Engineer: The target is a bacterial cytoplasmic protein, with the sequence: MTAPDYIRAHKHSMGNRNEILSSERCGCFYCLEIFLPIEVKEWIDEKGGVSQTALCPRCGIDSVIGSGSGYPITIEFLRLMKEHWFALQVAT

The starting minibinder is: MKKILISLLFLFRRIVKDFRNGKISFREFKFLYNLVMDIIYKLERENPKYSNFFEFVKIQIKPRYALVVAQHQ

This is the structural model for those sequences.
Amino acid sequence: MTAPDYIRAHKHSMGNRNEILSSERCGCFYCLEIFLPIEVKEWIDEKGGVSQTALCPRCGIDSVIGSGSGYPITIEFLRLMKEHWFALQVAT
Amino acid sequence: MKKILISLLFLFRRIVKDFRNGKISFREFKFLYNLVMDIIYKLERENPKYSNFFEFVKIQIKPRYALVVAQHQ
Repeated sequence: MTAPDYIRAHKHSMGNRNEILSSERCGCFYCLEIFLPIEVKEWIDEKGGVSQTALCPRCGIDSVIGSGSGYPITIEFLRLMKEHWFALQVAT
Repeated sequence: MKKILISLLFLFRRIVKDFRNGKISFREFKFLYNLVMDIIYKLERENPKYSNFFEFVKIQIKPRYALVVAQHQ
């Protein structure tokens, strides 16, 4: 069974420098802010002297995906990601 | 619990930075990683309602640790 799109999108939040820089817009699925690639100020995960992973310019968490991923950068999609990863899990 | 989990992410980010800058040894880096993971596993057992958040934290830390180890060798 294939995972939902909002679960599969998580892998695009790591090692994403080239994808982010080629995106039209970016979003953070922790704080739900949407921004332009040029607003990304800090990067981590150095590889060959170049840091590969974007940090959110608002909350600082490495939870940024770009439209270059092919996933929709909308509040609705980002909220699904946030609810999946960060909301309390109800045990019933 | 959310603040604690985010703090652990930032702590690991600092541990990696200190290792890359030569402030701690590879042996110390490995020790601190294992300590962070032990804390995460303990908190996960105590807080099952946060299971997906714990999975997110582990996915953010474990592959990065493996990458740093591979680059060191």

Analyst: All structures and binding effects here are inferred by computation, not observed in experiments.

Engineer: What do Ile6Leu + Gln60Tyr + Arg64Gly + Gln71Glu in the binder do to complex formation?

Analyst: It is predicted to be strongly disfavoured relative to the starting design, our baseline, and no reliable binding mode emerges. In the baseline, Ile6 rests against the target's Tyr30 and Ile61, Gln60 hydrogen-bonds to its His10 and Asp62, Arg64 forms salt bridges with its Asp45 and Asp62, and Gln71 reaches its Glu46 backbone. Removing a positive charge and adding a negative one near these acidic residues could be costly, but no single change can be blamed.

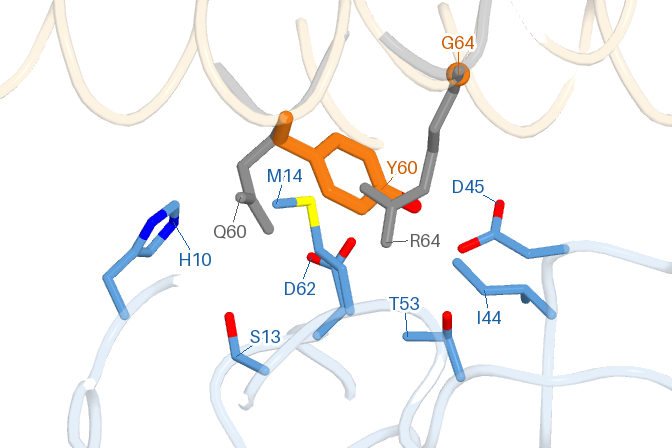
Gln60Tyr and Arg64Gly overlaid on the baseline pose, with old side chains gray, new ones orange, and target residues including His10, Asp45 and Asp62 blue. In every panel, a dashed line is a polar contact in that particular model; a bond that most other predictions lack is treated as absent in the text.

Engineer: Is Lys2Arg + Asn52Glu + Glu55Asp + Ile59Arg a better binder than the baseline?

Analyst: No, it is predicted to be far poorer, with no dependable placement. Lys2 only grazes the target, but Asn52 hydrogen-bonds to the target's Gln89 and His84 backbone, Glu55 leans on its Trp85, and Ile59 on its His10. Altered lengths and charges may spoil this fit along the binder's third helix, though the effects can't be separated.

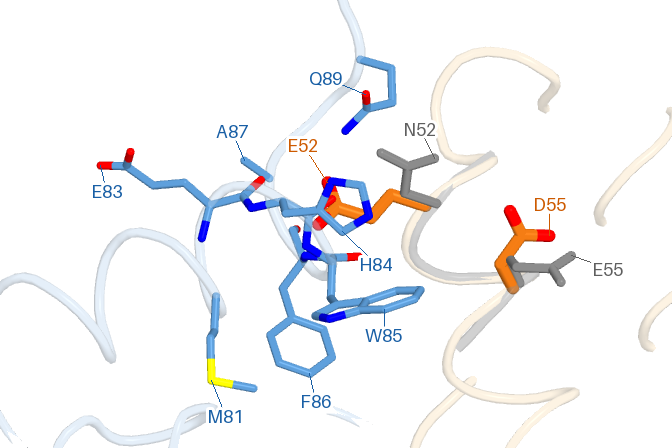
Asn52Glu and Glu55Asp overlaid on the baseline pose, near target His84, Trp85 and Gln89.

Engineer: Does Lys49Gln bind more poorly than the baseline?

Analyst: No, predicted binding is comparable, so Lys49 stays. This binder loop residue pairs backbone to backbone with the target's Gln89, which glutamine does equally well. It adds contact with the target's Leu88, while the binder's Gln71 loses its hydrogen bond.

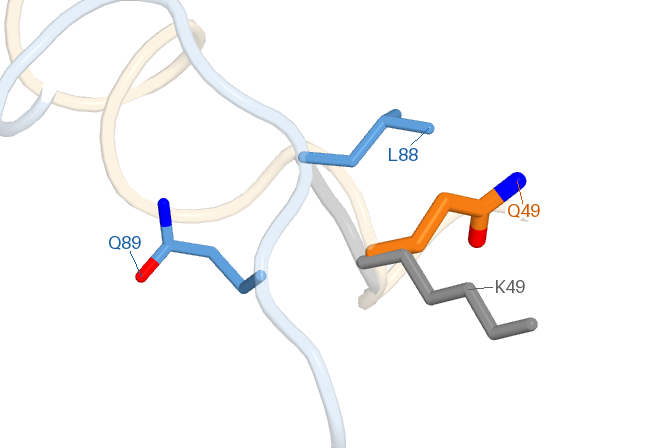
Lys49Gln beside target Leu88 and Gln89.

Engineer: What is the outcome of Phe53Leu?

Analyst: Complex formation is predicted to be heavily disfavoured, and the model cannot place the binder with confidence. Phe53, in the third helix, lies against the target's Phe86 and shares a backbone hydrogen bond with its Trp85. Leucine is hydrophobic too, so the broad, flat ring is probably what matters.

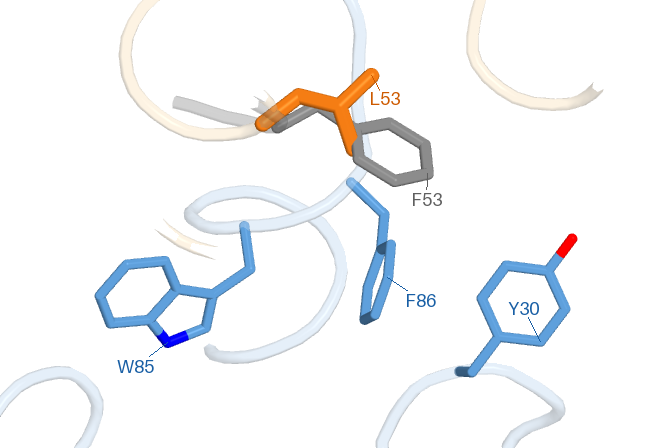
Phe53Leu with target Tyr30, Trp85 and Phe86.

Engineer: Would Ile6Leu + Arg20Met + Phe53Leu + Gln60Met improve on the baseline?

Analyst: No, predicted binding is far weaker, with no trustworthy arrangement. Methionine can't reproduce Gln60's side-chain hydrogen bonds, and Arg20 merely brushes the target's Glu46. But Phe53Leu causes such a loss by itself, so this says little about the other changes.

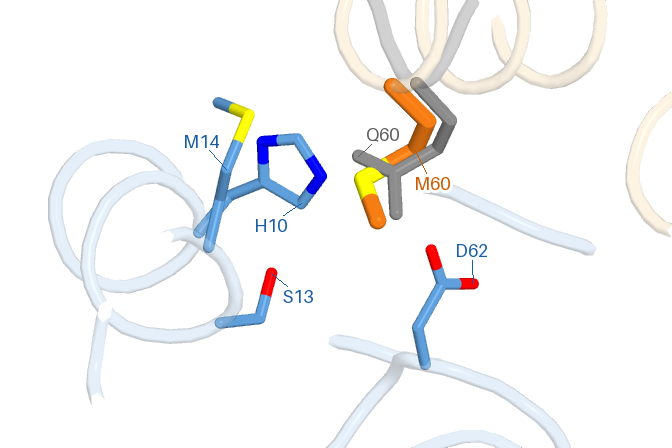
Gln60Met with target His10, Ser13, Met14 and Asp62.

Engineer: Is it true that Phe56Ile weakens binding?

Analyst: Yes, greatly, according to the prediction, which finds no convincing complex. The binder's Phe56 sits among the target's His10, Phe29, Trp85 and Phe86. Short, branched isoleucine probably cannot span that aromatic cluster.

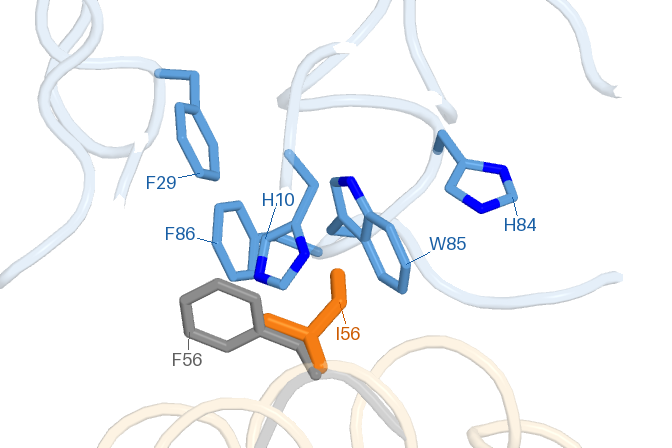
Phe56Ile overlaid on the baseline pose, among target His10, Phe29, Trp85 and Phe86.

Engineer: How does Asp38Glu affect complex formation?

Analyst: It is predicted to leave it essentially unaffected, and isn't kept. The charge is the same, and neither residue at this second-helix position makes lasting contact with the target.

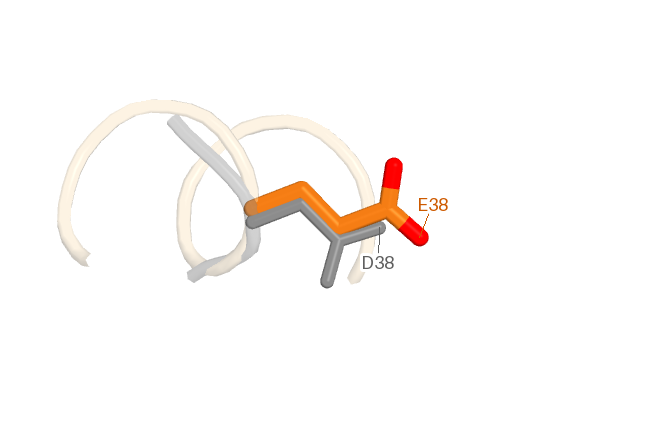
Asp38Glu, with no target residue near enough to be drawn.

Engineer: Is Ile6Leu + Lys49Ala + Ser51Thr + Phe53Tyr the better binder?

Analyst: No, it is predicted to be much poorer, with no well-defined binding mode. Lys49 binds through its backbone and Ser51 hardly reaches the target's Gln89, so suspicion falls on the others. Tyrosine adds a hydroxyl to the ring that meets the target's Phe86, and leucine reshapes the contact with its Tyr30 and Ile61. Ile6Leu has only appeared alongside other changes, so its own effect is unknown.

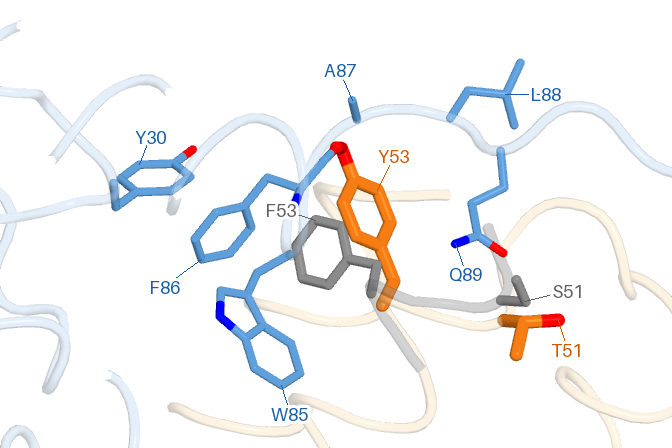
Phe53Tyr and Ser51Thr near target Trp85, Phe86 and Gln89.

Engineer: Does Gln60Arg bind more poorly than the baseline?

Analyst: No, it is predicted to bind more strongly, and becomes the baseline. Like glutamine, arginine hydrogen-bonds to the target's His10 and Asp62 backbone. It also reaches the target's Ser13 and forms a salt bridge with Asp62. The binder's Phe56 trades contact with the target's Trp85 for Ile61 and Ser63, and the binder's Gln71 loses its hydrogen bond. The wider polar network may explain the gain, though repacking could contribute.

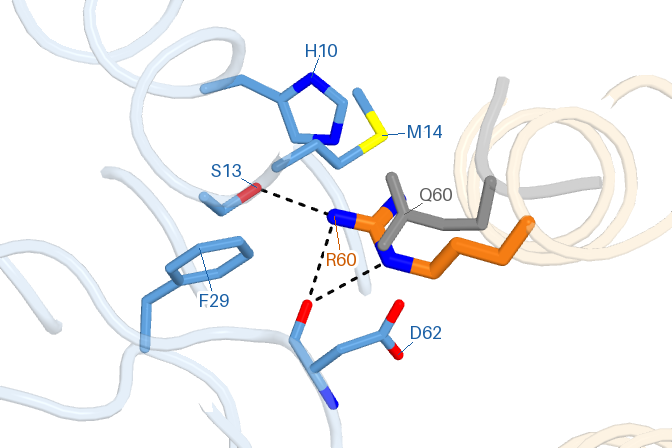
Gln60Arg with target His10, Ser13 and Asp62.

Engineer: What does Tyr50Leu do to complex formation?

Analyst: It is predicted to favour it, so Leu50 is carried forward. Both residues touch the target's Leu88 from the binder's loop, but compact, nonpolar leucine may let the partners settle together better. Consistent with that, the binder's Lys2 gains a hydrogen bond to the target's Phe86 backbone, and the binder's Glu55 rests on the target's Trp85.

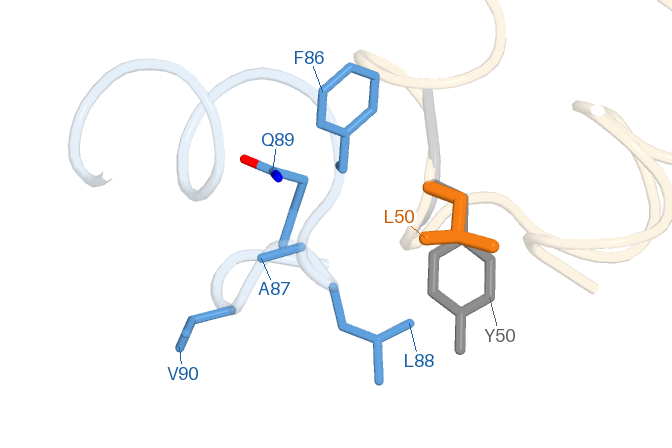
Tyr50Leu near target Phe86, Leu88 and Val90.

Engineer: Is Leu50Glu a better binder than this baseline?

Analyst: No, it is predicted to be poorer, and Leu50 stays. Glutamate still touches the target's Leu88, but a charged group probably suits that greasy neighbour less well. The hydrogen bond from the binder's Lys2 also disappears.

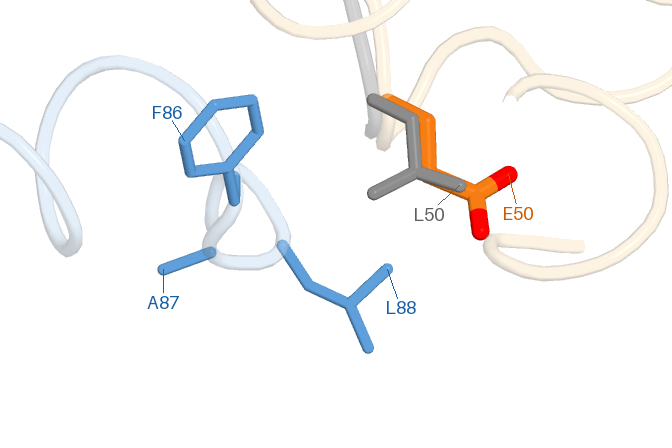
Leu50Glu beside target Phe86, Ala87 and Leu88.

Engineer: Do Lys2Glu + Arg20Lys + Lys49Arg + Pro63Ser weaken binding?

Analyst: No, binding is predicted to strengthen, and all four join the baseline. Position 2 switches from the target's Phe86 backbone to hydrogen bonding and packing with its Tyr30. Lys20 forms a salt bridge with the target's Glu46, which arginine only skimmed. Arg49 adds contact with the target's Leu88 and further bonding to its Gln89 backbone. The binder's Ser63 makes no persistent contact, though removing proline may relax the third helix.

Elsewhere, the binder's Arg13 and Arg64 gain contact with the target's Ile44, and Phe56 with its His10, while Asn52 loses its bond to the target's Gln89 and Glu55 leaves its Trp85. The credit belongs to the set as a whole.

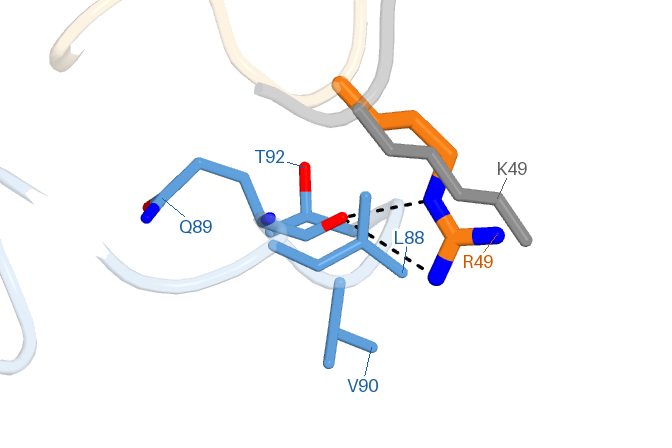
Lys49Arg with target Leu88, Gln89 and Val90.

Engineer: What outcome is expected from the reversal, Arg60Gln?

Analyst: Complex formation is predicted to be about unchanged, so Arg60 stays. Glutamine gives up the salt bridge, yet now hydrogen-bonds to the target's Ser13 as well as His10 and Asp62. The binder's Phe56 loses some packing, while Phe53 and Glu55 gain some. In this background, the hydrogen-bond network seems to matter more than the charge.

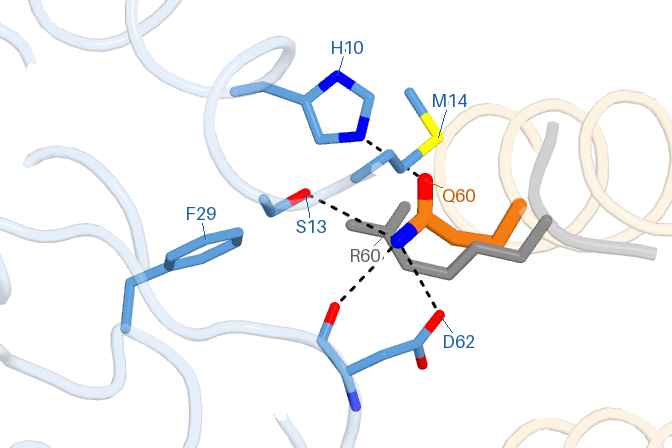
Arg60Gln with target His10, Ser13, Met14 and Asp62.

Engineer: Does Phe10Ile make a better binder?

Analyst: No, the two are predicted to be on par, and Phe10 remains. Its ring, on the first helix, covers the target's Gly60 and Ile61. Isoleucine doesn't hold that contact, though the binder's Glu55 regains the target's Trp85. This ring appears more dispensable than Phe53 or Phe56.

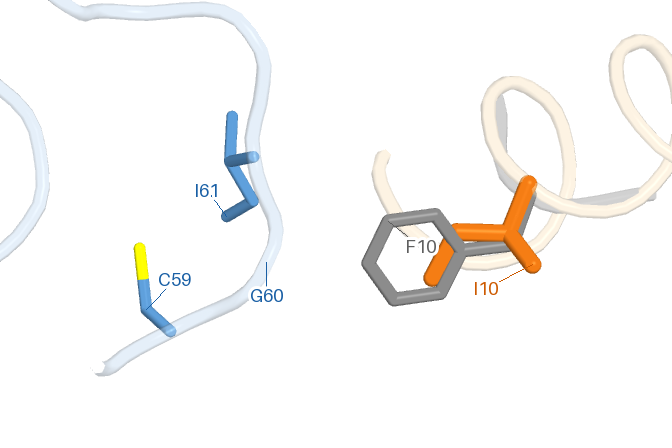
Phe10Ile near target Cys59, Gly60 and Ile61.

Engineer: Is Arg49Gly a weaker binder than the baseline?

Analyst: No, predicted binding is similar, and the change isn't adopted. Glycine drops the contact with the target's Leu88 and the extra bonding to its Gln89, but preserves the backbone pairing. As with Lys49Gln, the side chain seems to count for little.

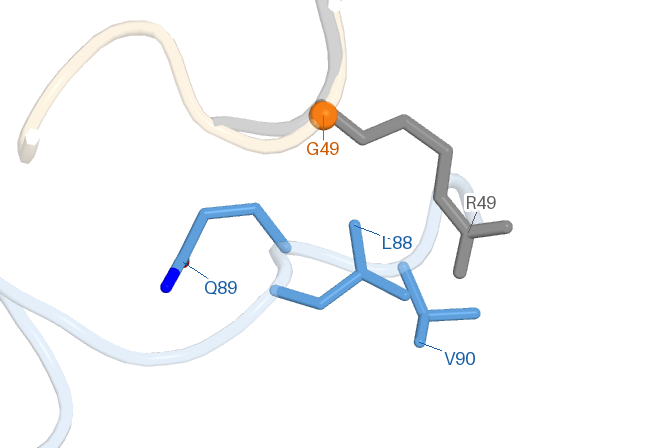
Arg49Gly beside target Leu88, Gln89 and Val90.

Engineer: How do Glu2Asp + Arg49Leu + Leu50Ala + Arg64Tyr affect complex formation?

Analyst: It is predicted to be disfavoured, so the baseline stands. Asp2 keeps the hydrogen bond to the target's Tyr30 but not the packing. Leu49 retains only the backbone pairing, and Ala50 scarcely reaches the target's Leu88. Tyr64 hydrogen-bonds to the target's Asp62 but cannot replace the salt bridges to Asp45 and Asp62, and the binder's Arg13 slips off the target's Ile44. Since position 49 tolerates even glycine, the other changes are likelier causes, though none is isolated.

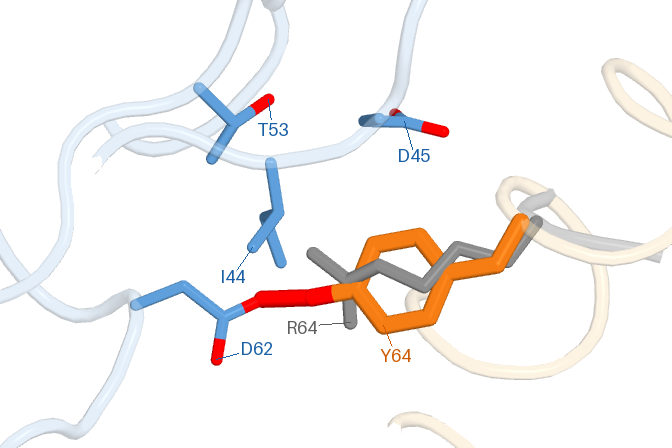
Arg64Tyr with target Ile44, Asp45 and Asp62.

Engineer: Is Phe10Leu an improvement on the baseline?

Analyst: No, they are level in the predictions, so Phe10 stays. Like isoleucine, leucine loses steady contact with the target's Gly60 and Ile61, again suggesting that this packing adds little.

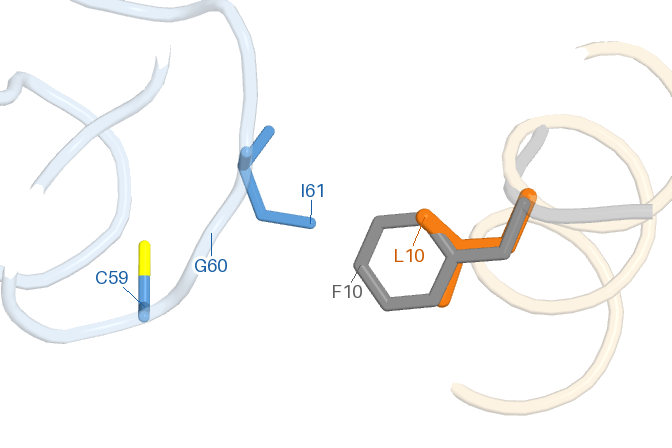
Phe10Leu near target Cys59, Gly60 and Ile61.

Engineer: Does Arg13Asn bind more poorly?

Analyst: No, binding is predicted to be comparable, and Arg13 is retained. From the first helix, arginine lies against the target's Ile44 and Leu55, hydrogen-bonds to its Gly60 backbone and forms a salt bridge with its Asp62. Asparagine only just reaches Ile44. The contacts don't explain why losing so much costs so little.

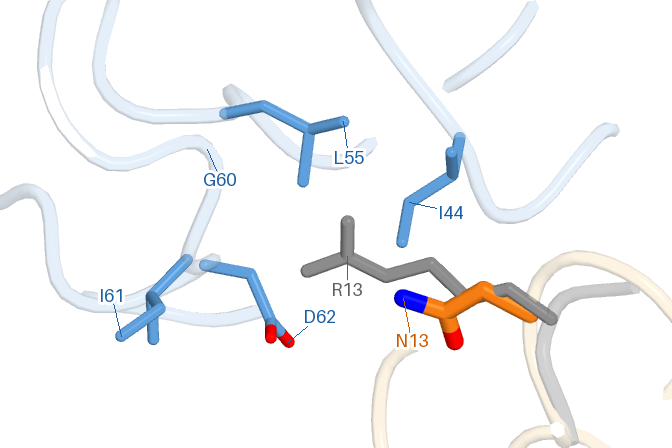
Arg13Asn with target Ile44, Leu55, Gly60 and Asp62.

Engineer: Which design is best overall?

Analyst: The one carrying Lys2Glu + Arg20Lys + Lys49Arg + Tyr50Leu + Gln60Arg + Pro63Ser. It is predicted to bind far better than the starting design, with a confidently modelled interface.

Its sequence is: MEKILISLLFLFRRIVKDFKNGKISFREFKFLYNLVMDIIYKLERENPRLSNFFEFVKIRIKSRYALVVAQHQ

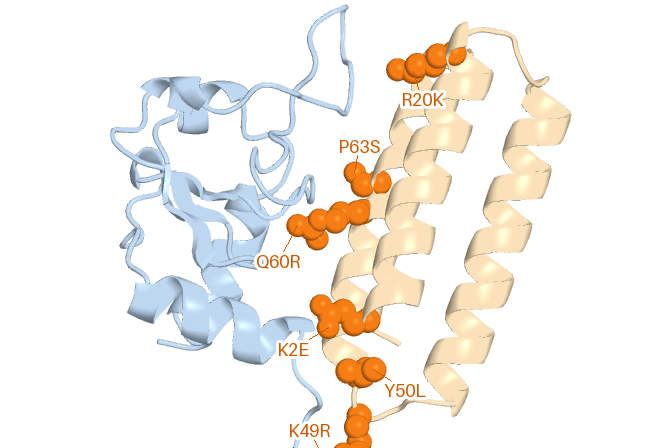
The whole final complex, with the target pale blue, the binder pale orange, and side chains that differ from the start as orange spheres.

Engineer: What does this target want from a binder?

Analyst: Above all, the predictions favour phenylalanine at binder positions 53 and 56, against the target's aromatic patch around Phe29, Trp85 and Phe86. They favour leucine at 50 beside the target's Leu88, and a long hydrogen-bonding side chain at 60, arginine or glutamine, for its His10, Ser13 and Asp62.

Evidence from combined steps also supports Arg64 and Lys20 facing the target's acidic Asp45, Asp62 and Glu46, Glu2 and Ile6 at its Tyr30, and Asn52 at its His84. Binder positions 10, 13, 38 and 49 tolerate the single changes tried, with 49 contributing mainly its backbone.

The predictions argue against swapping the rings at 53 or 56 for smaller aliphatic side chains, against a negative charge at 50 and, less certainly, against removing the positive charge at 64.